Researcher: The target is a bacterial DUF503 domain-containing protein: MLIGILTVELFIPDSRSLKDKRAVVKGLKERLRHRFNVSVVETNYHELWQRTEIKFLMGGMSKKLLDSTFDSIVSFIANANNGSILGDYFIEVI

The starting binder is an antibody Fv: VH: QVQLVQSGGGVVQPRRSLRLSCAASGFTFRYYKMHWVRQAPGKGLEWVAVIMPESSVKYYADSVKGRFTVSRDNSKNTLYLQMNSLRAEDTSVYYCARQLVENGGSGGRLVRLATWGQGTLVTVSS VL: QPVLTQPPSASGSPGQRVTISCSGSSSKVDLNSVNWYQQLPGTAPKLLIYSASYRASGVPDRFSGSKSGTSASLAISGLQSEDEAVYYCAAKDAIQLVMWVFGGGTKLTVL

Modelled complex:
């Protein structure tokens, strides 16, 4: 069994409070959980108004399926049009 | 050993096109962000473009946006730069580079352009 | 006005310490991400320092980097004739942290 971890940085340039950021992040996490069979956890920058880090965890038997799913998640985030901007990201498979 | 080997340069006239290639070996190419950086003769380094492991995610310097297209073929371990509507100011040595990332504690990430290709000269001259 | 500013030249005698500065606005660049590159004539840049202060593998400890406020610095102690090169700083953009911005370069002459 393989475990995949996708780490994504997001920027919310129009956010002017933690409340503003939480609304964007919560909505995105709900859409991602609905569409993808992954665990979704905000893992850094909790105190910053305009930045967050989200990790996605997924188990699987196929490296190709893990890679394909994470590529789809990244594409979904890049096209979410929800006030967030995709920054850097990386994938680990263990 | 990690290696980036470049090809595709040359002399071209203005408003023409050229495609640069960067062949990768010694690492799992599909997992890495790849960059293009150029250097005009006698001048400094200028960042041009990045393409993410998910090949539809790309970013460009303003100076080339709309004219240049970065792409990758993960099955061939090859990075490309399609340069259209070339101008004299695009004359440069073009480098490809691999971005590395590591965790730096406190949730920060340590990023760098660690591996560079040998460079490919593009001359735009009438 | 360049986004990252470096002095165009620096010089020192063998054995001395030389410092090269790199400054930029925090609204335009993330100085926590500063990399330093050495470029010898006719060659690709070589990474020396990343994330302001970490030394790349195989780089001698006489090269060091630091950051203070709106400025980053590369220091070269025990200067040697082979250190004569152009040195570039680079930093990530402050908006998305995905694009690199390079300084104009500093030509170091060893006297």
């Amino acid at each position: 069994m393989l475990i995949g971890i996708l780490t994504v940085e997001l920027f919310i340039p129009d956010s002017r409070s933690l409340k503003d950021k939480r609304a964007v992040v919560k909505g995105l996490k709900e859409r991602l959980r609905h569409r993808f069979n992954v665990s979704v956890v905000e893992t850094n920058y909790h105190e910053l108004w305009q930045r967050t880090e989200i990790k996605f965890l997924m188990g699987g038997m196929s490296k190709k399926l893990l890679d394909s799913t994470f590529d789809s998640i990244v594409s979904f985030i890049a096209n979410a049009n929800n006030g967030s901007i995709l920054g850097d990201y990386f994938i680990e498979v263990i | 050993q990690v290696q980036l080997v470049q090809s595709g340069g040359g002399v071209v006239q203005p408003r023409r096109s050229l495609r640069l290639s960067c062949a990768a070996s010694g690492f799992t190419f599909r997992y890495y962000k790849m960059h293009w950086v150029r250097q005009a003769p006698g001048k400094g380094l200028e960042w041009v473009a990045v393409i993410m492991p998910e090949s539809s995610v790309k970013y460009y310097a303003d100076s080339v946006k709309g004219r240049f297209t970065v792409s990758r073929d993960n099955s061939k371990n090859t990075l490309y730069l399609q340069m259209n509507s070339l101008r004299a100011e695009d004359t440069s040595v073009y480098y490809c580079a691999r971005q590395l990332v590591e965790n730096g504690g406190s949730g920060g990430r340590l990023v760098r352009l660690a591996t560079w290709g040998q460079g490919t000269l593009v001359t735009v001259s009438s | 006005q360049p986004v990252l500013t470096q002095p165009p030249s620096a010089s020192g005698s063998p054995g001395q310490r030389v410092t090269i500065s790199c400054s930029g606005s925090s609204s335009k660049v993330d100085l926590n991400s500063v990399n330093w590159y050495q470029q010898l004539p006719g060659t690709a840049p070589k990474l020396l320092i990343y994330s302001a202060s970490y030394r790349a593998s195989g780089v001698p400890d006489r090269f060091s980097g630091s950051k203070s406020g709106t400025s980053a610095s590369l220091a070269i102690s025990g200067l040697q004739s082979e250190d004569e090169a152009v040195y570039y700083c680079a930093a990530k953009d402050a908006i998305q942290l995905v694009m690199w911005v390079f300084g104009g370069g500093t030509k170091l002459t060893v006297l």

Where does it sit?

Modeller: It covers target strands bearing Glu9, Phe11 and Ile85 through Phe90, and a helix bearing Lys63, Asp67, Asp71 and Val74. All structures and binding outcomes here are computed, with no experiment behind them. Binder residues are marked HC or LC, for heavy or light chain, and numbered sequentially along each; unmarked residues are the target's.

Researcher: HC Arg109 lies against Phe90 and forms salt bridges with Glu9 and Glu53. Characterise the binding outcome of HC Arg109Leu.

Modeller: Predicted binding is essentially unchanged, so the parent sequence, our running best, stays. Leucine touches Thr7, Glu9 and Asp88, which may offset the lost salt bridges.

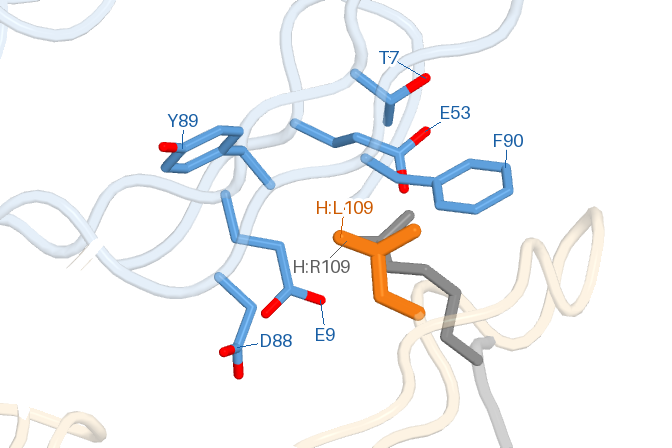
HC Arg109Leu near Glu9, Glu53 and Phe90, with the old side chain gray, the new orange and target residues blue. Dashes in these pictures mark polar contacts in a single prediction; the discussion ignores those that don't recur across predictions.

Researcher: HC Glu54 contacts Asp71 and Val74, and its backbone hydrogen-bonds to Tyr89. HC Val101 rests on Phe90, while HC Gly107 grazes Asn44, Tyr45 and Glu53. In which direction does HC Glu54Lys + HC Val101Arg + HC Gly107Asp push binding?

Modeller: Downward, in the prediction. The mutant has no reliable placement on the target, so contacts cannot explain the drop, and no single replacement can be blamed.

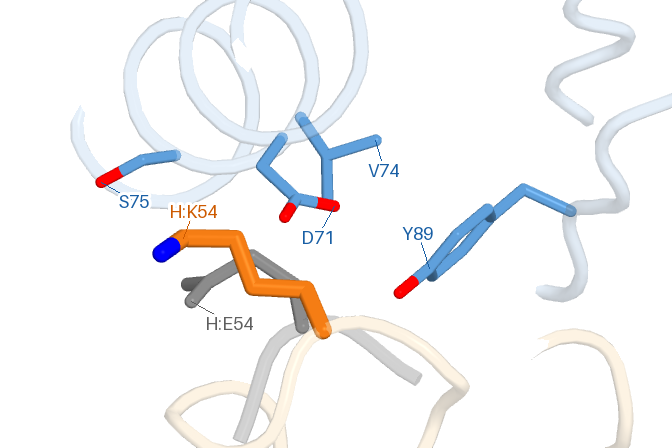
HC Glu54Lys with Asp71, Val74, Ser75 and Tyr89.

Researcher: HC Arg30 forms salt bridges with Asp67 and Asp71. Does HC Arg30Ser strengthen the binder's hold?

Modeller: No, modelled binding gets weaker, and the binder's position becomes uncertain. Serine is short and neutral, so the likely cost is leaving those helix aspartates without a positive partner.

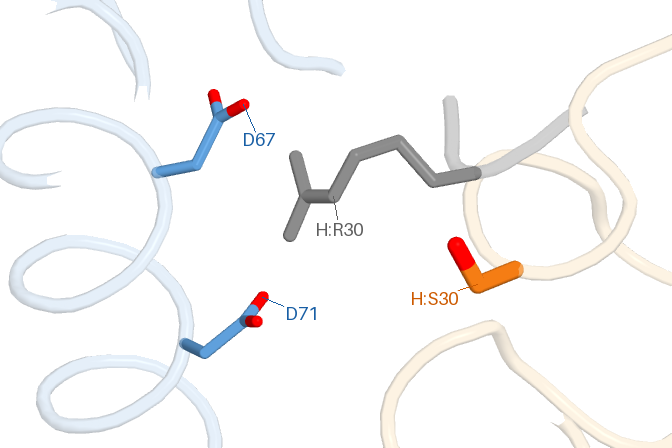
HC Arg30Ser with Asp67 and Asp71.

Researcher: LC Gln96 touches Ile85 and hydrogen-bonds to the Leu86 backbone. Comment on whether LC Gln96Thr favours or disfavours binding.

Modeller: It is predicted to do neither. Threonine only brushes Gly87 and Asp88, suggesting that the glutamine's contacts are dispensable.

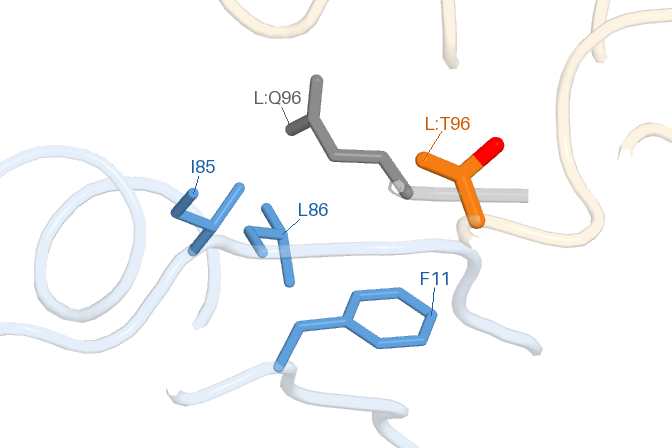
LC Gln96Thr with Phe11, Ile85 and Leu86.

Researcher: HC Lys33 makes a salt bridge with Asp88 and a hydrogen bond to the Tyr89 backbone. Should I prioritize HC Lys33Tyr?

Modeller: No particular reason; expected binding is about the same. Tyrosine lies against Asp88 and Tyr89 and bonds to the Gly87 and Tyr89 backbones, while HC Tyr59 loses its bond to Leu86. Gains and losses seem to cancel.

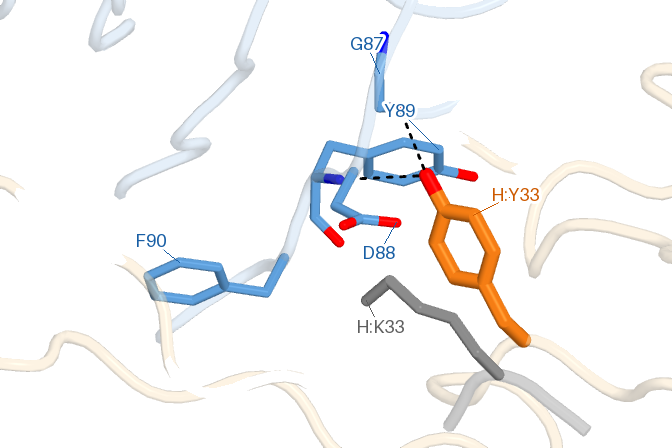
HC Lys33Tyr with Gly87, Asp88 and Tyr89.

Researcher: In the parent sequence, HC Tyr59 hydrogen-bonds to the Leu86 backbone. Characterise the outcome of HC Tyr59Trp.

Modeller: Impaired binding is predicted, with no dependable pose to inspect. The previous mutant loses that bond without harm, so tryptophan's bulk may be the problem.

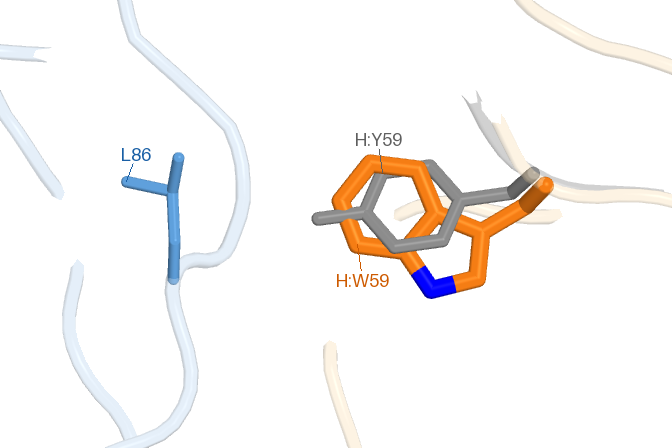
HC Tyr59Trp, laid onto the parent sequence's pose, with Leu86.

Researcher: HC Gly108 has no consistent contact with the target. Which way does HC Gly108Ile push binding?

Modeller: Nowhere; computed binding stays put. Isoleucine finds no lasting contact either, and although packing shifts elsewhere, its added bulk appears to go unused.

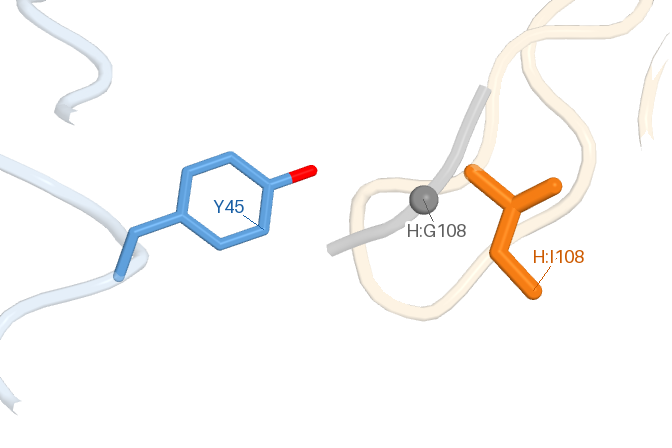
HC Gly108Ile with Tyr45.

Researcher: HC Pro53 rests on Tyr89, HC Arg109 engages Glu9, Glu53 and Phe90, and LC Gln96 meets Ile85 and Leu86. Does HC Pro53Arg + HC Arg109Leu + LC Gln96Asn strengthen the hold?

Modeller: Yes, predicted binding strengthens greatly, and this becomes the parent sequence. HC Arg53 lies along Tyr89 and Ile91 and takes over the salt bridges to Asp67 and Asp71 from HC Arg30. HC Leu109 contacts Thr7, Glu9 and Asp88 through Phe90, and its backbone bonds to Glu9. LC Asn96 merely skims Ile85.

Arginine plausibly suits this spot because its long stem can cover nonpolar strand residues while its charged tip reaches the acidic helix. The leucine is neutral alone, but the arginine is never isolated, so the credit belongs to the combination.

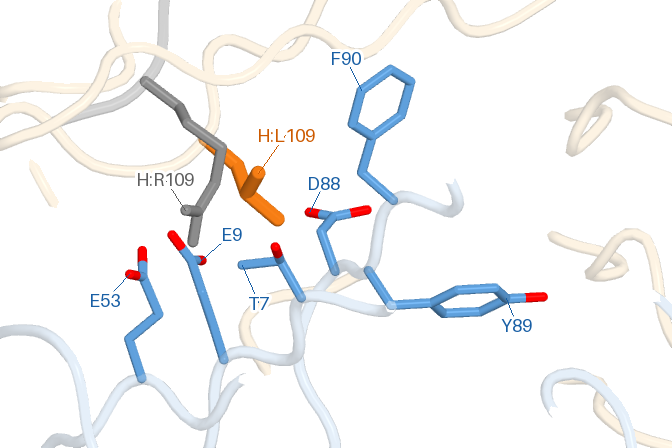
HC Arg109Leu with Thr7, Glu9, Asp88, Tyr89 and Phe90.

Researcher: HC Val57 now touches Ser75 and Ala78. Does HC Val57Ile favour or disfavour binding?

Modeller: Neither, by the prediction, so valine stays. Isoleucine touches Val74 and Ser75, apparently trading one small patch of helix for another.

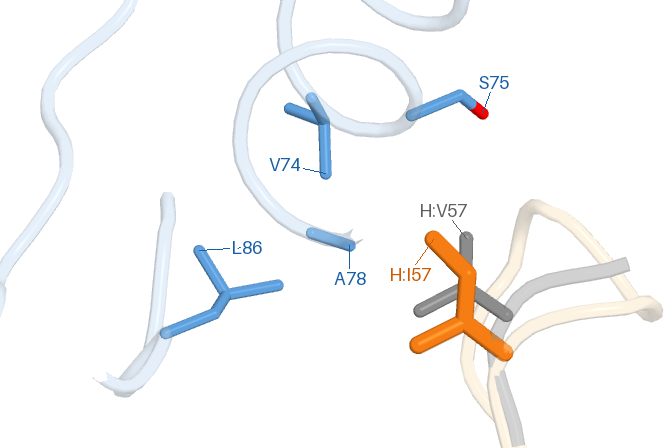
HC Val57Ile with Val74, Ser75 and Ala78.

Researcher: HC Tyr59 now only grazes Ala78 and Leu86, the HC Ser106 backbone bonds to Asn44, and HC Leu109 spans the strands from Thr7 to Phe90. Should I prioritize HC Tyr59Gly + HC Ser106Gly + HC Leu109Ser?

Modeller: No, deprioritize it; predicted binding falls sharply. HC Gly59 makes no stable contact, HC Gly106 hardly reaches Asn44, and HC Ser109 only brushes Glu9 and Phe90. Losing leucine's packing is a plausible cause, though the glycines may also loosen their loops, and these effects cannot be separated.

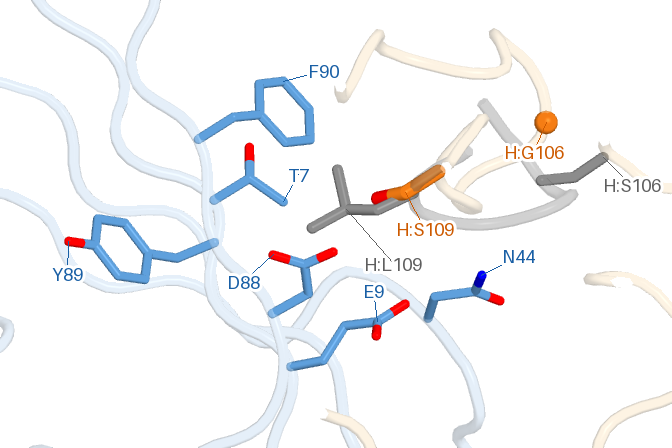
HC Leu109Ser + HC Ser106Gly with Thr7, Glu9, Asn44 and Phe90.

Researcher: HC Lys33 still pairs with Asp88, and both touches Tyr89 and bonds to its backbone. Characterise the outcome of HC Lys33Asp.

Modeller: Improved binding is predicted, and the mutant becomes the parent sequence. Aspartate touches and hydrogen-bonds to Tyr89, while HC Met52 gains contact with Leu86. A salt bridge gives way to a like charge near Asp88, so charge pairing with the target cannot explain the gain. Perhaps a shorter polar side chain fits better beside Tyr89.

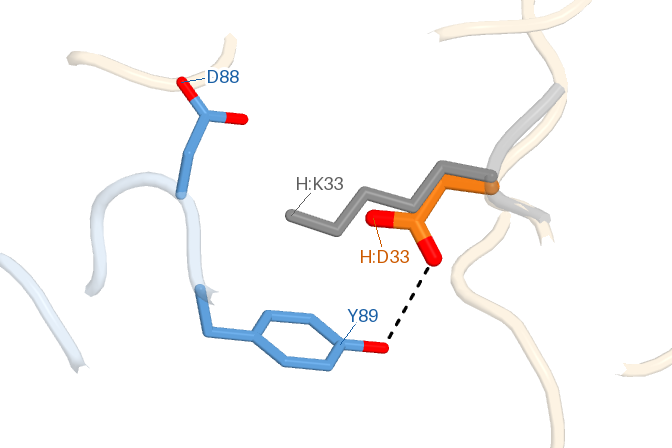
HC Lys33Asp with Asp88 and Tyr89.

Researcher: HC Val101 sits against Phe90. In which direction does HC Val101Met push binding?

Modeller: Steeply downward, as modelled. Methionine reaches Asp88, Tyr89 and Phe90, but HC Asp33 loses its hold on Tyr89 and HC Met52 leaves Leu86. The longer side chain probably crowds its neighbours, gaining contacts at their expense.

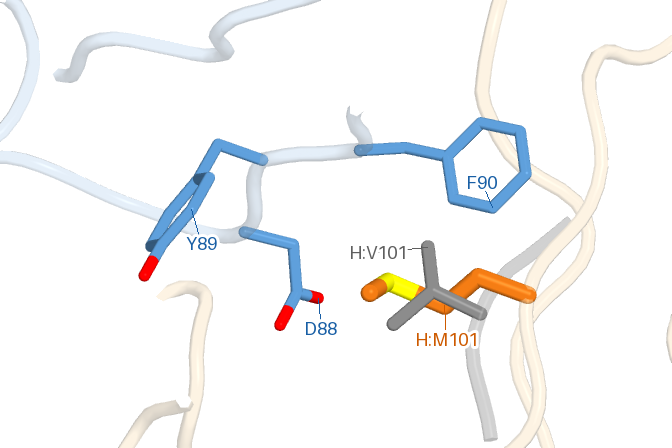
HC Val101Met with Asp88, Tyr89 and Phe90.

Researcher: HC Glu54 lies against Asp71. Does HC Glu54Val strengthen the hold?

Modeller: Yes, computed binding strengthens, and the replacement joins the parent sequence. Valine contacts Asp71 and Val74, although HC Val57 lets go of Ser75. It likely helps by removing a negative charge beside Asp71 and offering Val74 a nonpolar partner.

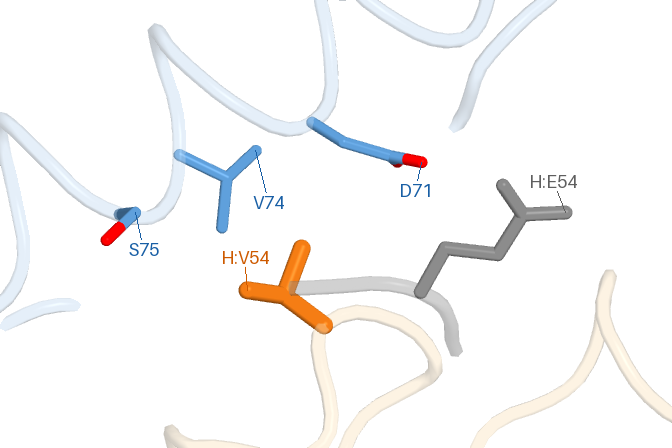
HC Glu54Val with Asp71, Val74 and Ser75.

Researcher: LC Ala94 just brushes Phe11. Comment on whether LC Ala94Gly favours binding.

Modeller: It has no clear predicted effect, so alanine stays. Glycine makes the same glancing contact, which suggests the methyl group contributes little.

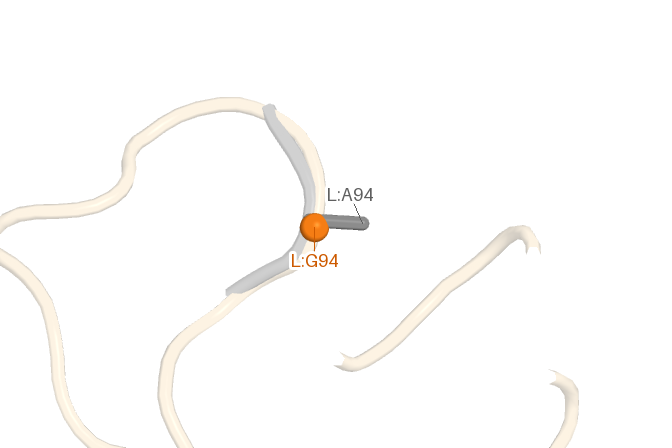
LC Ala94Gly, with no target residue near enough to draw.

Researcher: HC Asp33 touches and bonds to Tyr89, LC Val98 rests on Gly87, and LC Met99 has no persistent target contact. Should I prioritize HC Asp33Asn + LC Val98Thr + LC Met99Glu?

Modeller: No particular reason; expected binding is about level, and the parent sequence stands. HC Asn33 only skims Asp88 and Tyr89, LC Thr98 keeps the Gly87 contact, and LC Glu99 stays unengaged. Hydrogen bonds to Lys63 and Glu9 disappear, but HC Val54 gains contact with Ser75 and a backbone bond to Tyr89, which may compensate.

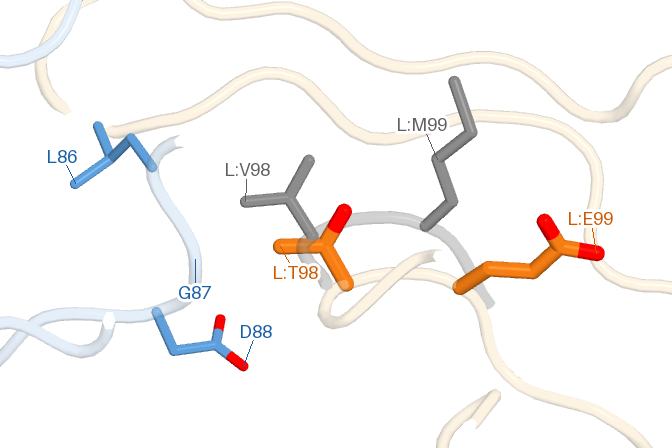
LC Val98Thr + LC Met99Glu with Leu86, Gly87 and Asp88.

Researcher: With HC Asp33 still bonded to Tyr89 in the parent sequence, characterise the outcome of HC Asp33Gln.

Modeller: Roughly unchanged binding is predicted, so aspartate stays. Glutamine touches Tyr89 without the hydrogen bond. HC Val54 and HC Tyr59 gain bonds to Tyr89 and Leu86 respectively, while HC Leu109 loses its bond to Glu9. A negative charge seems unnecessary at this position.

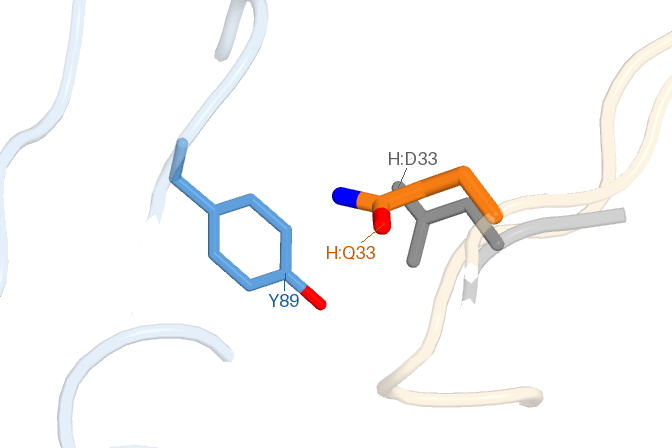
HC Asp33Gln with Tyr89.

Researcher: Which design ranks best overall?

Modeller: The one carrying HC Lys33Asp + HC Pro53Arg + HC Glu54Val + HC Arg109Leu + LC Gln96Asn. Its interface is confidently modelled, and its predicted binding is far better than the starting binder's. Its sequence is: VH: QVQLVQSGGGVVQPRRSLRLSCAASGFTFRYYDMHWVRQAPGKGLEWVAVIMRVSSVKYYADSVKGRFTVSRDNSKNTLYLQMNSLRAEDTSVYYCARQLVENGGSGGLLVRLATWGQGTLVTVSS VL: QPVLTQPPSASGSPGQRVTISCSGSSSKVDLNSVNWYQQLPGTAPKLLIYSASYRASGVPDRFSGSKSGTSASLAISGLQSEDEAVYYCAAKDAINLVMWVFGGGTKLTVL

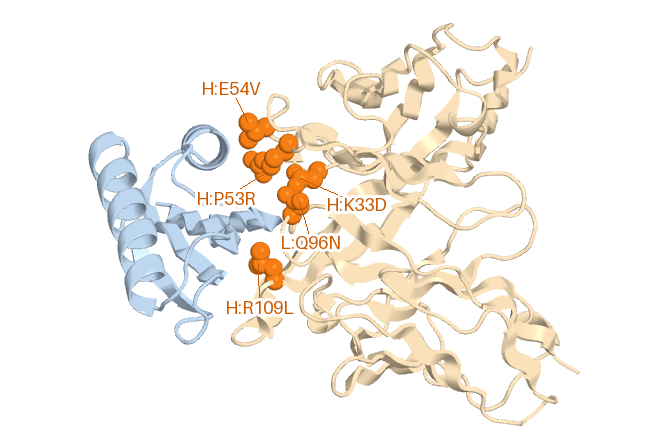
The whole final complex, with the target pale blue, the binder pale orange and side chains that differ from the start as orange spheres.

Researcher: What does this target want from a binder?

Modeller: On the helix, the predictions favour a positive partner for Asp67 and Asp71, supplied by HC Arg53, next to a compact nonpolar residue, HC Val54, against Val74. On the strands, they favour well-fitted hydrophobic side chains: HC Leu109 across Thr7, Glu9, Asp88 and Tyr89, and HC Val101 on Phe90. HC position 33 does better with aspartate than lysine, and glutamine serves about as well as aspartate.

The modelled interface also has HC Gln99 and LC Lys92 as polar partners for Asp88, LC Asp30 paired with Arg51, and LC Ile95 and LC Leu97 covering Phe11, though no mutant tests these.

The predictions argue against leaving the helix aspartates unpaired, enlarging HC Val101 to methionine or HC Tyr59 to tryptophan, and shrinking HC positions 59, 106 and 109 together. They favour side chains that fit alongside their neighbours over ones that simply touch more of the target.